# A minibinder on the surface of a Chloroflexota glutaredoxin family protein

The surface covered by this binder belongs to a glutaredoxin family protein from Chloroflexota. It comprises a helical stretch that mixes leucines with charged residues, and a neighbouring patch built around a cysteine, a histidine and another leucine. The binder, an 88-residue miniprotein, lay across both. All structures and binding effects described here were computed, and none was measured.

Target sequence: MAADPADEVEVVLYMGTDCHLCQIARHLLLALRRSIPFRLREVEIASDPDLERRYLLEVPVIEVDGEVAAQAPVKIEAVRAAVVRARLRRAALG

Starting binder sequence: PTEIDRAVVRALRDVRRIRRAGLSPEEEARERFAVLEKNKELFKREIAARDDPLLMELARALVSFAKGPLGEEPYDAIERGIHRFLGQ

Co-folded model of the target and the binder:
């Protein structure tokens, strides 16, 4: 299928082990994706010592196209706004 | 006694206070999250400055305590982590 550049916006959720707030963030992102297309990548930070040192105290952390859009407490409207901006940016650049 | 040692001792007092306080679930969750928030920046600096497995283990327990499910296991885990960090 031919990809719309705007649909290639990547949202990354960094998650920790035994993190209830991370599961809430995951649920919110899945709900958001039903209305605004983006790619979702879930990253368990325990899989990489460098990621754990960087993100452990901050999880959940949501990045949109590599820039932090939300941290705990996650405000889903901030994520929505970041996704919309990234989609427009990609559509403009081709 | 270092700045991080003193902070961990204060965290232990806070953890024990929260456990005993008879809080509603919402109040308990808020108080547990606050323990992390009070100490987050100091922990970030110490983690960046030292390669200390006990500090990392304590940090994991603190995050699980602050952001994980309610119940007794997170209290047990954080107390174990604190005791191991402060001394053998």
């Amino acid at each position: 299928m031919a990809a719309d550049p705007a649909d290639e916006v990547e949202v990354v959720l960094y998650m920790g082990t035994d993190c209830h707030l991370c599961q809430i963030a995951r649920h919110l992102l899945l709900a958001l994706r039903r209305s605004i297309p983006f790619r979702l990548r879930e990253v368990e930070i325990a899989s990489d010592p460098d990621l754990e040192r960087r993100y452990l105290l901050e999880v959940p952390v949501i990045e949109v196209d590599g820039e932090v859009a939300a941290q705990a407490p996650v405000k889903i409207e901030a994520v929505r706004a970041a996704v919309v901006r990234a989609r427009l940016r990609r559509a403009a650049l081709g | 006694p270092t700045e991080i040692d003193r902070a961990v001792v204060r965290a232990l007092r806070d953890v024990r206070r929260i456990r005993r306080a008879g809080l509603s679930p919402e109040e308990e969750a808020r108080e547990r999250f606050a323990v992390l928030e009070k100490n987050k920046e100091l922990f970030k600096r110490e983690i960046a400055a030292r390669d200390d497995p006990l500090l990392m283990e304590l940090a994991r327990a603190l995050v699980s305590f602050a952001k994980g499910p309610l119940g007794e296991e997170p209290y047990d885990a954080i107390e174990r982590g604190i005791h191991r960090f402060l001394g053998q």

From the binder's helix 2, F33 rested on target L21, while K40 and K44 lay against target L57 and formed salt bridges with E58. Binder I47 met target R53. From helix 3, M56, R60 and V63 covered target E52, R53, L56 and L57, and K67 reached both parts of the site.

Each step below was made on the parent sequence, meaning the best design up to that point, and was compared with it.

## The target's E52–E58 face and the binder's N-terminal end

Step 1 introduced P1M at the binder's N terminus, where the proline had no stable contact with the target. The variant seemed, in the prediction, to bind about as strongly as the parent sequence, which was retained. Methionine found no lasting partner either, probably because this end of the chain lay away from the interface.

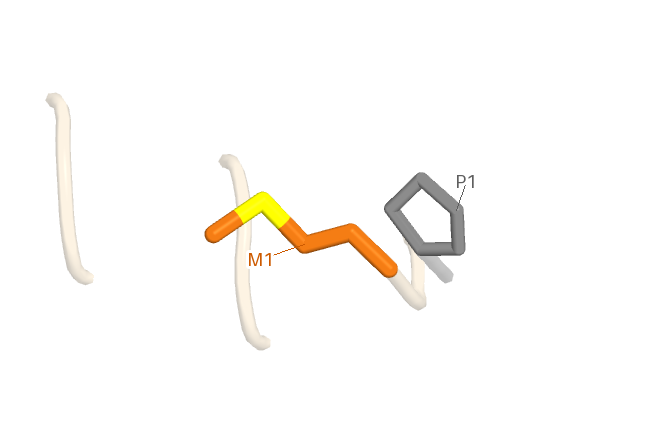
P1M is shown with the old side chain in gray and the new in orange; target residues, blue in close-ups, are too distant to be drawn here. Here and below, any dashes link polar atoms that lie close in one sampled model; the discussion ignores those that don't recur across predictions.

Step 2 combined I47Q/R60V. In helix 2, I47 had leaned on target R53 and hydrogen-bonded to it through the backbone. In helix 3, R60 had touched target E52 and L56, forming a salt bridge with E52. According to the model, the pair likely diminished binding greatly, and it was discarded. The variant could not be placed reliably on the target, so its contacts are unknown. Loss of the salt bridge and of nonpolar packing is a plausible cause, but the two mutations were not separated.

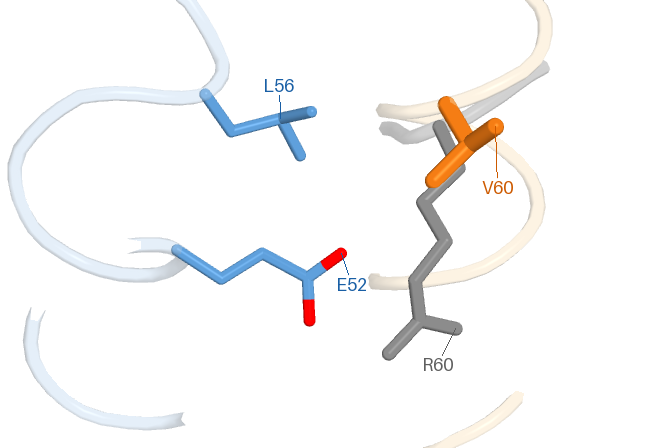
R60V is shown with target E52 and L56.

Step 3 made K44Y in helix 2, replacing a lysine that lay against target L57 and E58 and paired with the charge of E58. As a result, predicted affinity decreased, and the lysine was kept. Tyrosine preserved the packing and added a hydrogen bond to the backbone of target R54. These contacts apparently did not make up for the missing salt bridge.

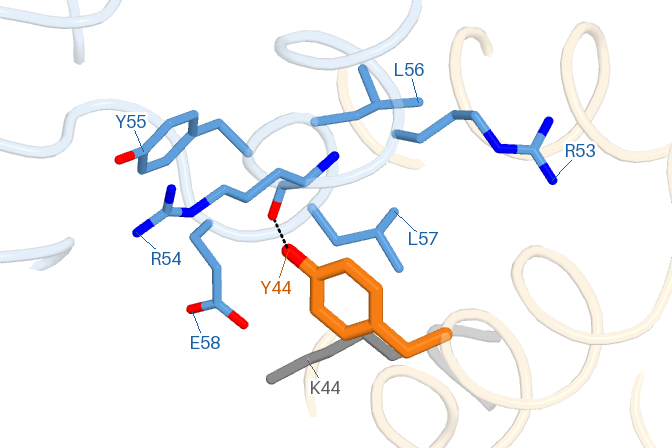
K44Y is shown with the target segment from R53 to E58.

Step 4 tested R13A in helix 1, at a residue with no persistent target contact. The computed verdict was essentially unchanged binding, so the parent sequence stood. Alanine also stayed clear of the target, suggesting that neither the length nor the charge of this side chain mattered much to the interface.

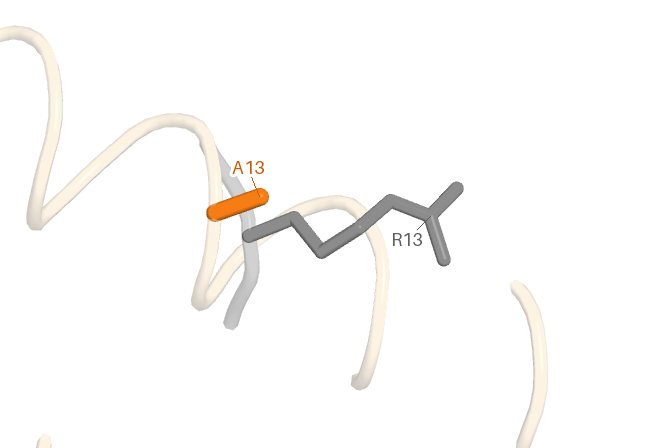
R13A is shown, with no target residue near enough to draw.

## The contacts with target H20, L57 and E58

Step 5 placed P69R in the loop after helix 3, where proline only grazed target D18 and H20. Upon this mutation, the complex was predicted to form more readily, and R69 entered the parent sequence. Arginine settled against H20. Its long, flexible side chain probably reached a surface that the compact proline ring could not cover.

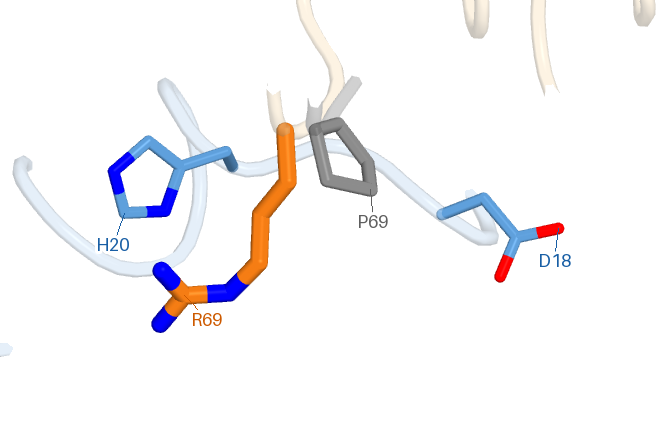
P69R is shown with target D18 and H20.

Step 6 paired V9A/L36H. V9, in helix 1, had no regular target contact, and L36, in helix 2, just brushed target L57. In the model, the variant appeared to bind more strongly than the parent sequence, and both mutations were carried forward. H36 lay against L57 and hydrogen-bonded to its backbone, while A9 remained outside the interface and binder K67 lost its packing against target V59. Histidine, which offers both a flat ring and polar nitrogens, is the more obvious explanation, but neither mutation was tested alone.

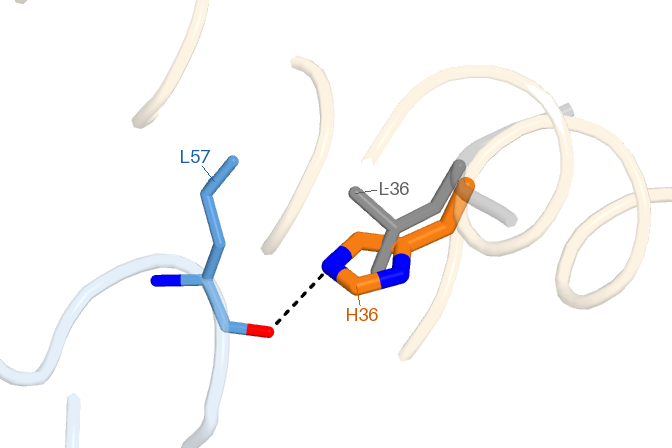
L36H is shown with target L57.

Step 7 introduced K40Y/R69Y. K40, in helix 2, had formed a salt bridge with target E58, and the loop residue R69 had rested on target H20. From what the model said, the pair likely had little effect on binding, and it was not adopted. Y40 packed against L57 and E58 and hydrogen-bonded to E58, while Y69 maintained the H20 contact. The new interactions may have offset the lost salt bridge, although opposing effects of the two mutations are also possible.

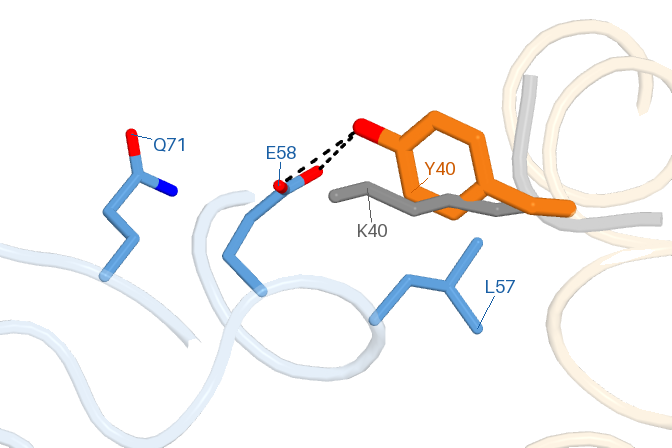
K40Y is shown with target L57, E58 and Q71.

## Helix 3 along the target's leucines

Step 8 made V63Y in helix 3, where valine sat against target L56 and L57. Modelled affinity fell sharply as a result, and valine stayed. Tyrosine touched target G16, L56 and V59 and hydrogen-bonded to the backbone of G16 and T17, but it gave up L57. Binder F33, H36 and R60 also lost interactions. The large ring probably did not fit the space occupied by valine and shifted its neighbours, illustrating how new hydrogen bonds can accompany a poorer overall fit.

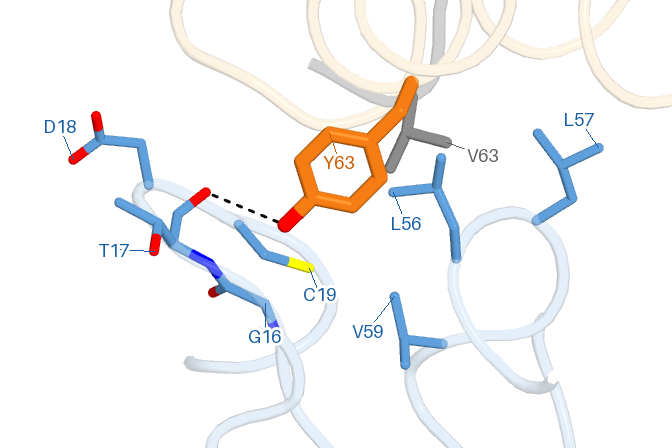
V63Y is shown with target G16 to C19, L56, L57 and V59.

Step 9 tested A66G, also in helix 3, at an alanine without a sustained target contact. The predicted verdict was improved binding, and G66 joined the parent sequence. Glycine made no such contact either, but the adjacent K67 regained its packing against target V59, while binder H36 lost its hydrogen bond to target L57. A small adjustment of the helix may have helped, though the contacts do not clearly explain the gain.

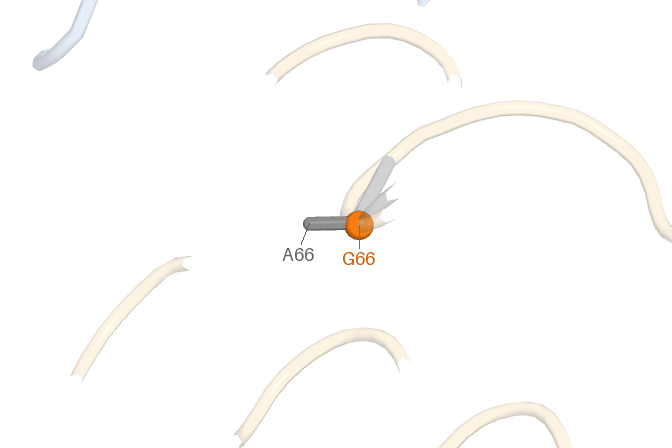
A66G is shown, with no target residue within drawing distance.

Step 10 introduced R60F, replacing the helix 3 arginine that touched target L56 and formed a salt bridge with E52. Upon this mutation, the modelled complex formed less readily, and R60 was retained. Phenylalanine still covered E52 and L56, but it could not pair with the carboxylate, and binder F43, I47 and M56 each lost some packing. The position therefore seemed to need positive charge as well as bulk, consistent with the R60V-containing variant in step 2.

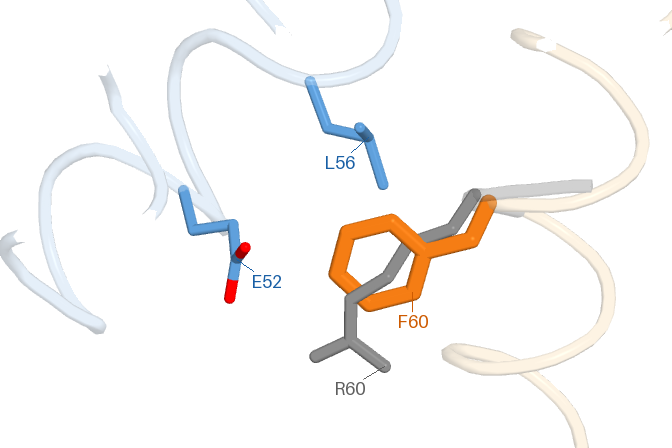
R60F is shown with target E52 and L56.

## The target's L21–V59 junction and the rim at R53

Step 11 made K67A in helix 3. The lysine's main chain had hydrogen-bonded to that of target H20 and L21, while its side chain packed against L21 and V59 and hydrogen-bonded to the backbone of L57 and V59. The variant seemed, by computation, to bind far less strongly than the parent sequence, and it was dropped. Alanine kept the main-chain bonds and the L21 contact but could not reach L57 or V59. Lysine probably tied the two parts of the site together by extending its amino group to the target's backbone carbonyls.

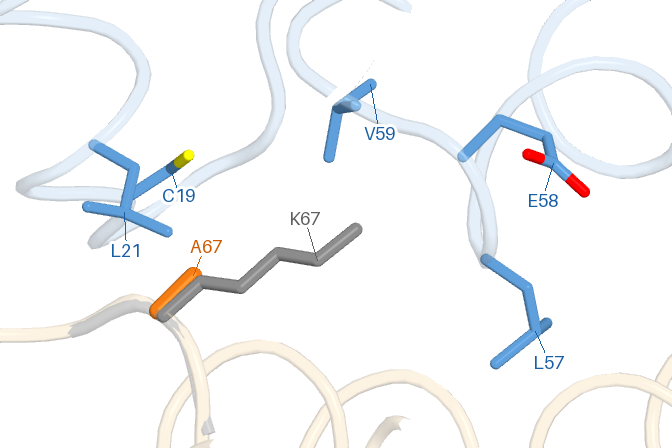
K67A is shown with target C19, L21, L57, E58 and V59.

Step 12 tested D51E in the loop between helices 2 and 3, where aspartate made only glancing contact with target R53. The model indicated that binding was likely unaffected, and the parent sequence remained. Glutamate also only skimmed R53, so its extra length was apparently insufficient to establish a salt bridge.

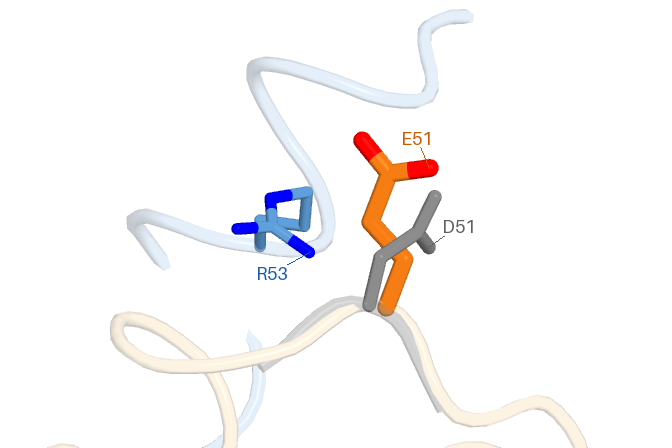
D51E is shown with target R53.

Step 13 introduced K67I, replacing the lysine that linked target H20 and L21 with L57 and V59. As a result, computed affinity decreased steeply, and the mutation was rejected. Isoleucine touched target C19 and L21 but made none of the lysine's hydrogen bonds, and binder K40 lost its salt bridge with target E58. A branched nonpolar side chain seemed unable to substitute for a long one with a polar tip.

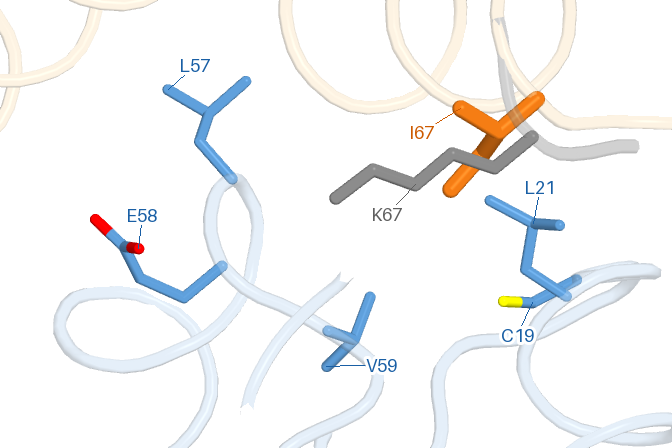
K67I is shown with target C19, L21 and L57 to V59.

Step 14 made D51S, removing the loop's negative charge at the fringe of target R53. The model's verdict was about the same binding, and D51 was left in place. Serine had no consistent target contact. Together with step 12, this suggested that the position contributed little to the interface.

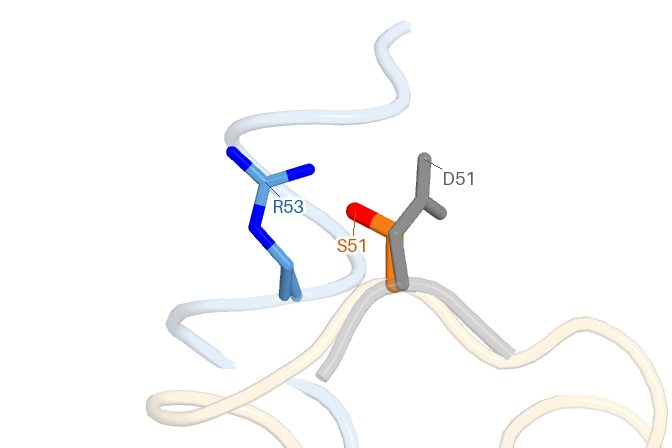
D51S is shown with target R53.

Step 15 combined V63L/K67Y in helix 3. V63 had rested on target L56 and L57, and K67 had bonded to the target backbone on both sides of the junction. With these mutations, the complex was predicted to form much less readily, and neither was kept. L63 contacted target G16, C19, L56 and V59 but left L57. Y67 kept the main-chain bonds to H20 and L21 and touched C19, L21 and A72, yet lost the bonds to L57 and V59. That loss, shared with K67A, could account for the outcome, so the effect of V63L itself remained uncertain.

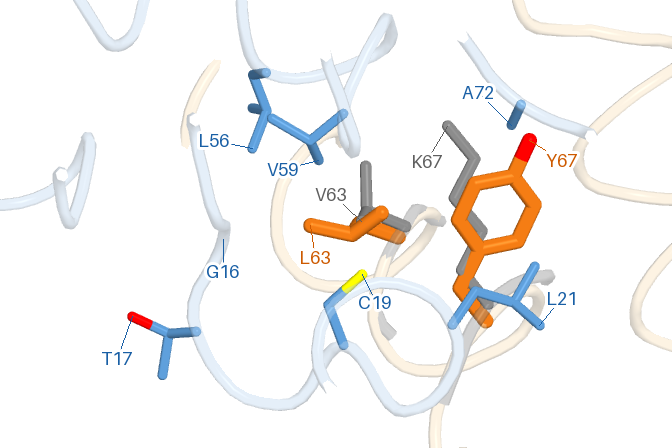
V63L/K67Y is shown with target G16, T17, C19, L21, L56, V59 and A72.

Step 16 paired A48I/K67A. A48, in helix 2, had scarcely reached target R53, while K67 had spanned from L21 to L57 and V59. In the prediction, the variant appeared to bind far more weakly than the parent sequence, and it was set aside. I48 gained a backbone hydrogen bond to R53 as binder I47 lost its own, and A67 again fell short of L57 and V59. Since K67A alone had a similar outcome, A48I evidently offered no rescue.

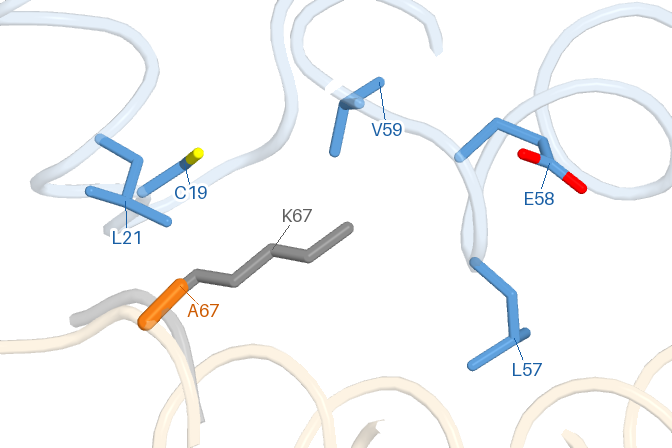
The K67A mutation of A48I/K67A is shown with target C19, L21, L57, E58 and V59.

Step 17 tested K67P, at the lysine whose main chain engaged target H20 and L21 and whose side chain engaged L57 and V59. By the model's account, this likely weakened binding severely, and lysine was retained. Proline kept the main-chain bond to H20 and the packing against L21 but lost the other hydrogen bonds. It may also have strained the helix, although the missing link to L57 and V59 was common to every replacement here.

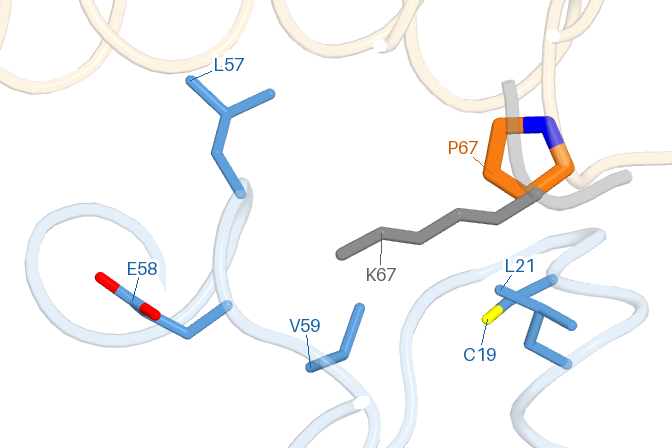
K67P is shown with target C19, L21 and L57 to V59.

## The acidic ends of the target's helical stretch

Step 18 introduced K40W/M56I. K40, in helix 2, had touched target L57 and paired with E58, while M56, in helix 3, had lain against target E52. Predicted affinity dropped greatly as a result, and the parent sequence was kept. No dependable binding arrangement emerged, so contacts cannot explain the outcome. A bulky tryptophan or a β-branched isoleucine might have disturbed the fit. Loss of the K40 charge alone seemed a less likely cause, because the variant in step 7 had tolerated it.

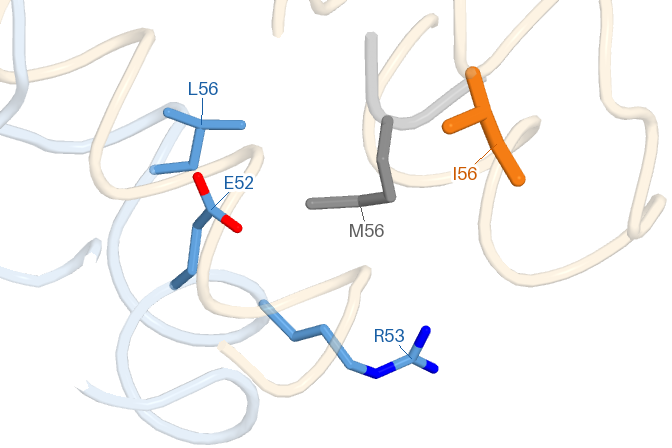
M56I is shown with target E52, R53 and L56, with the variant laid onto the parent's pose.

## The interface as a whole

The best design carried V9A/L36H/A66G/P69R. It was predicted to bind far better than the starting design, and its interface was modelled with confidence.

Final binder sequence: PTEIDRAVARALRDVRRIRRAGLSPEEEARERFAVHEKNKELFKREIAARDDPLLMELARALVSFGKGRLGEEPYDAIERGIHRFLGQ

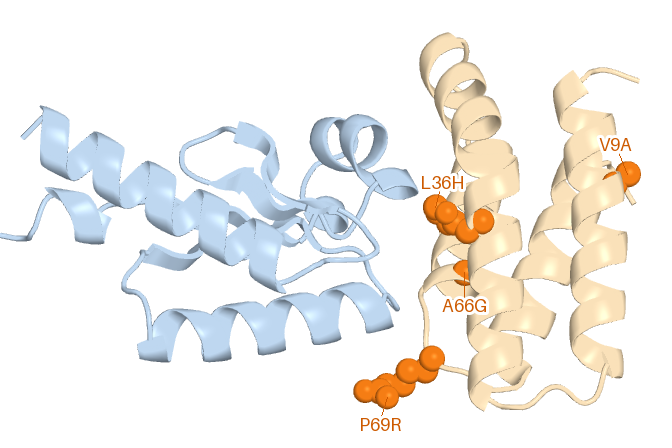
The final complex is shown with the target in pale blue, the binder in pale orange and the side chains that differ from the start as orange spheres.

Against this target, the predictions most clearly favor lysine at binder position 67, where it links the backbone of target H20 and L21 to that of L57 and V59. They also favor a compact nonpolar residue such as valine at 63, against target L56 and L57, and positive side chains at 44 and 60, opposite target E58 and E52. Binder F33, F43, I47 and M56 supply the surrounding packing, and K40 adds a salt bridge that may be replaceable.

At the edges, the predictions favor a side chain at 69 long enough to cover target H20, glycine at 66, and histidine at 36 together with alanine at 9. Positions 1, 13 and 51 appear to offer little. The changes to avoid are replacing K67, placing a large ring at 63, and exchanging the charges at 44 or 60 for aromatic packing, along with the pairs I47Q/R60V and K40W/M56I.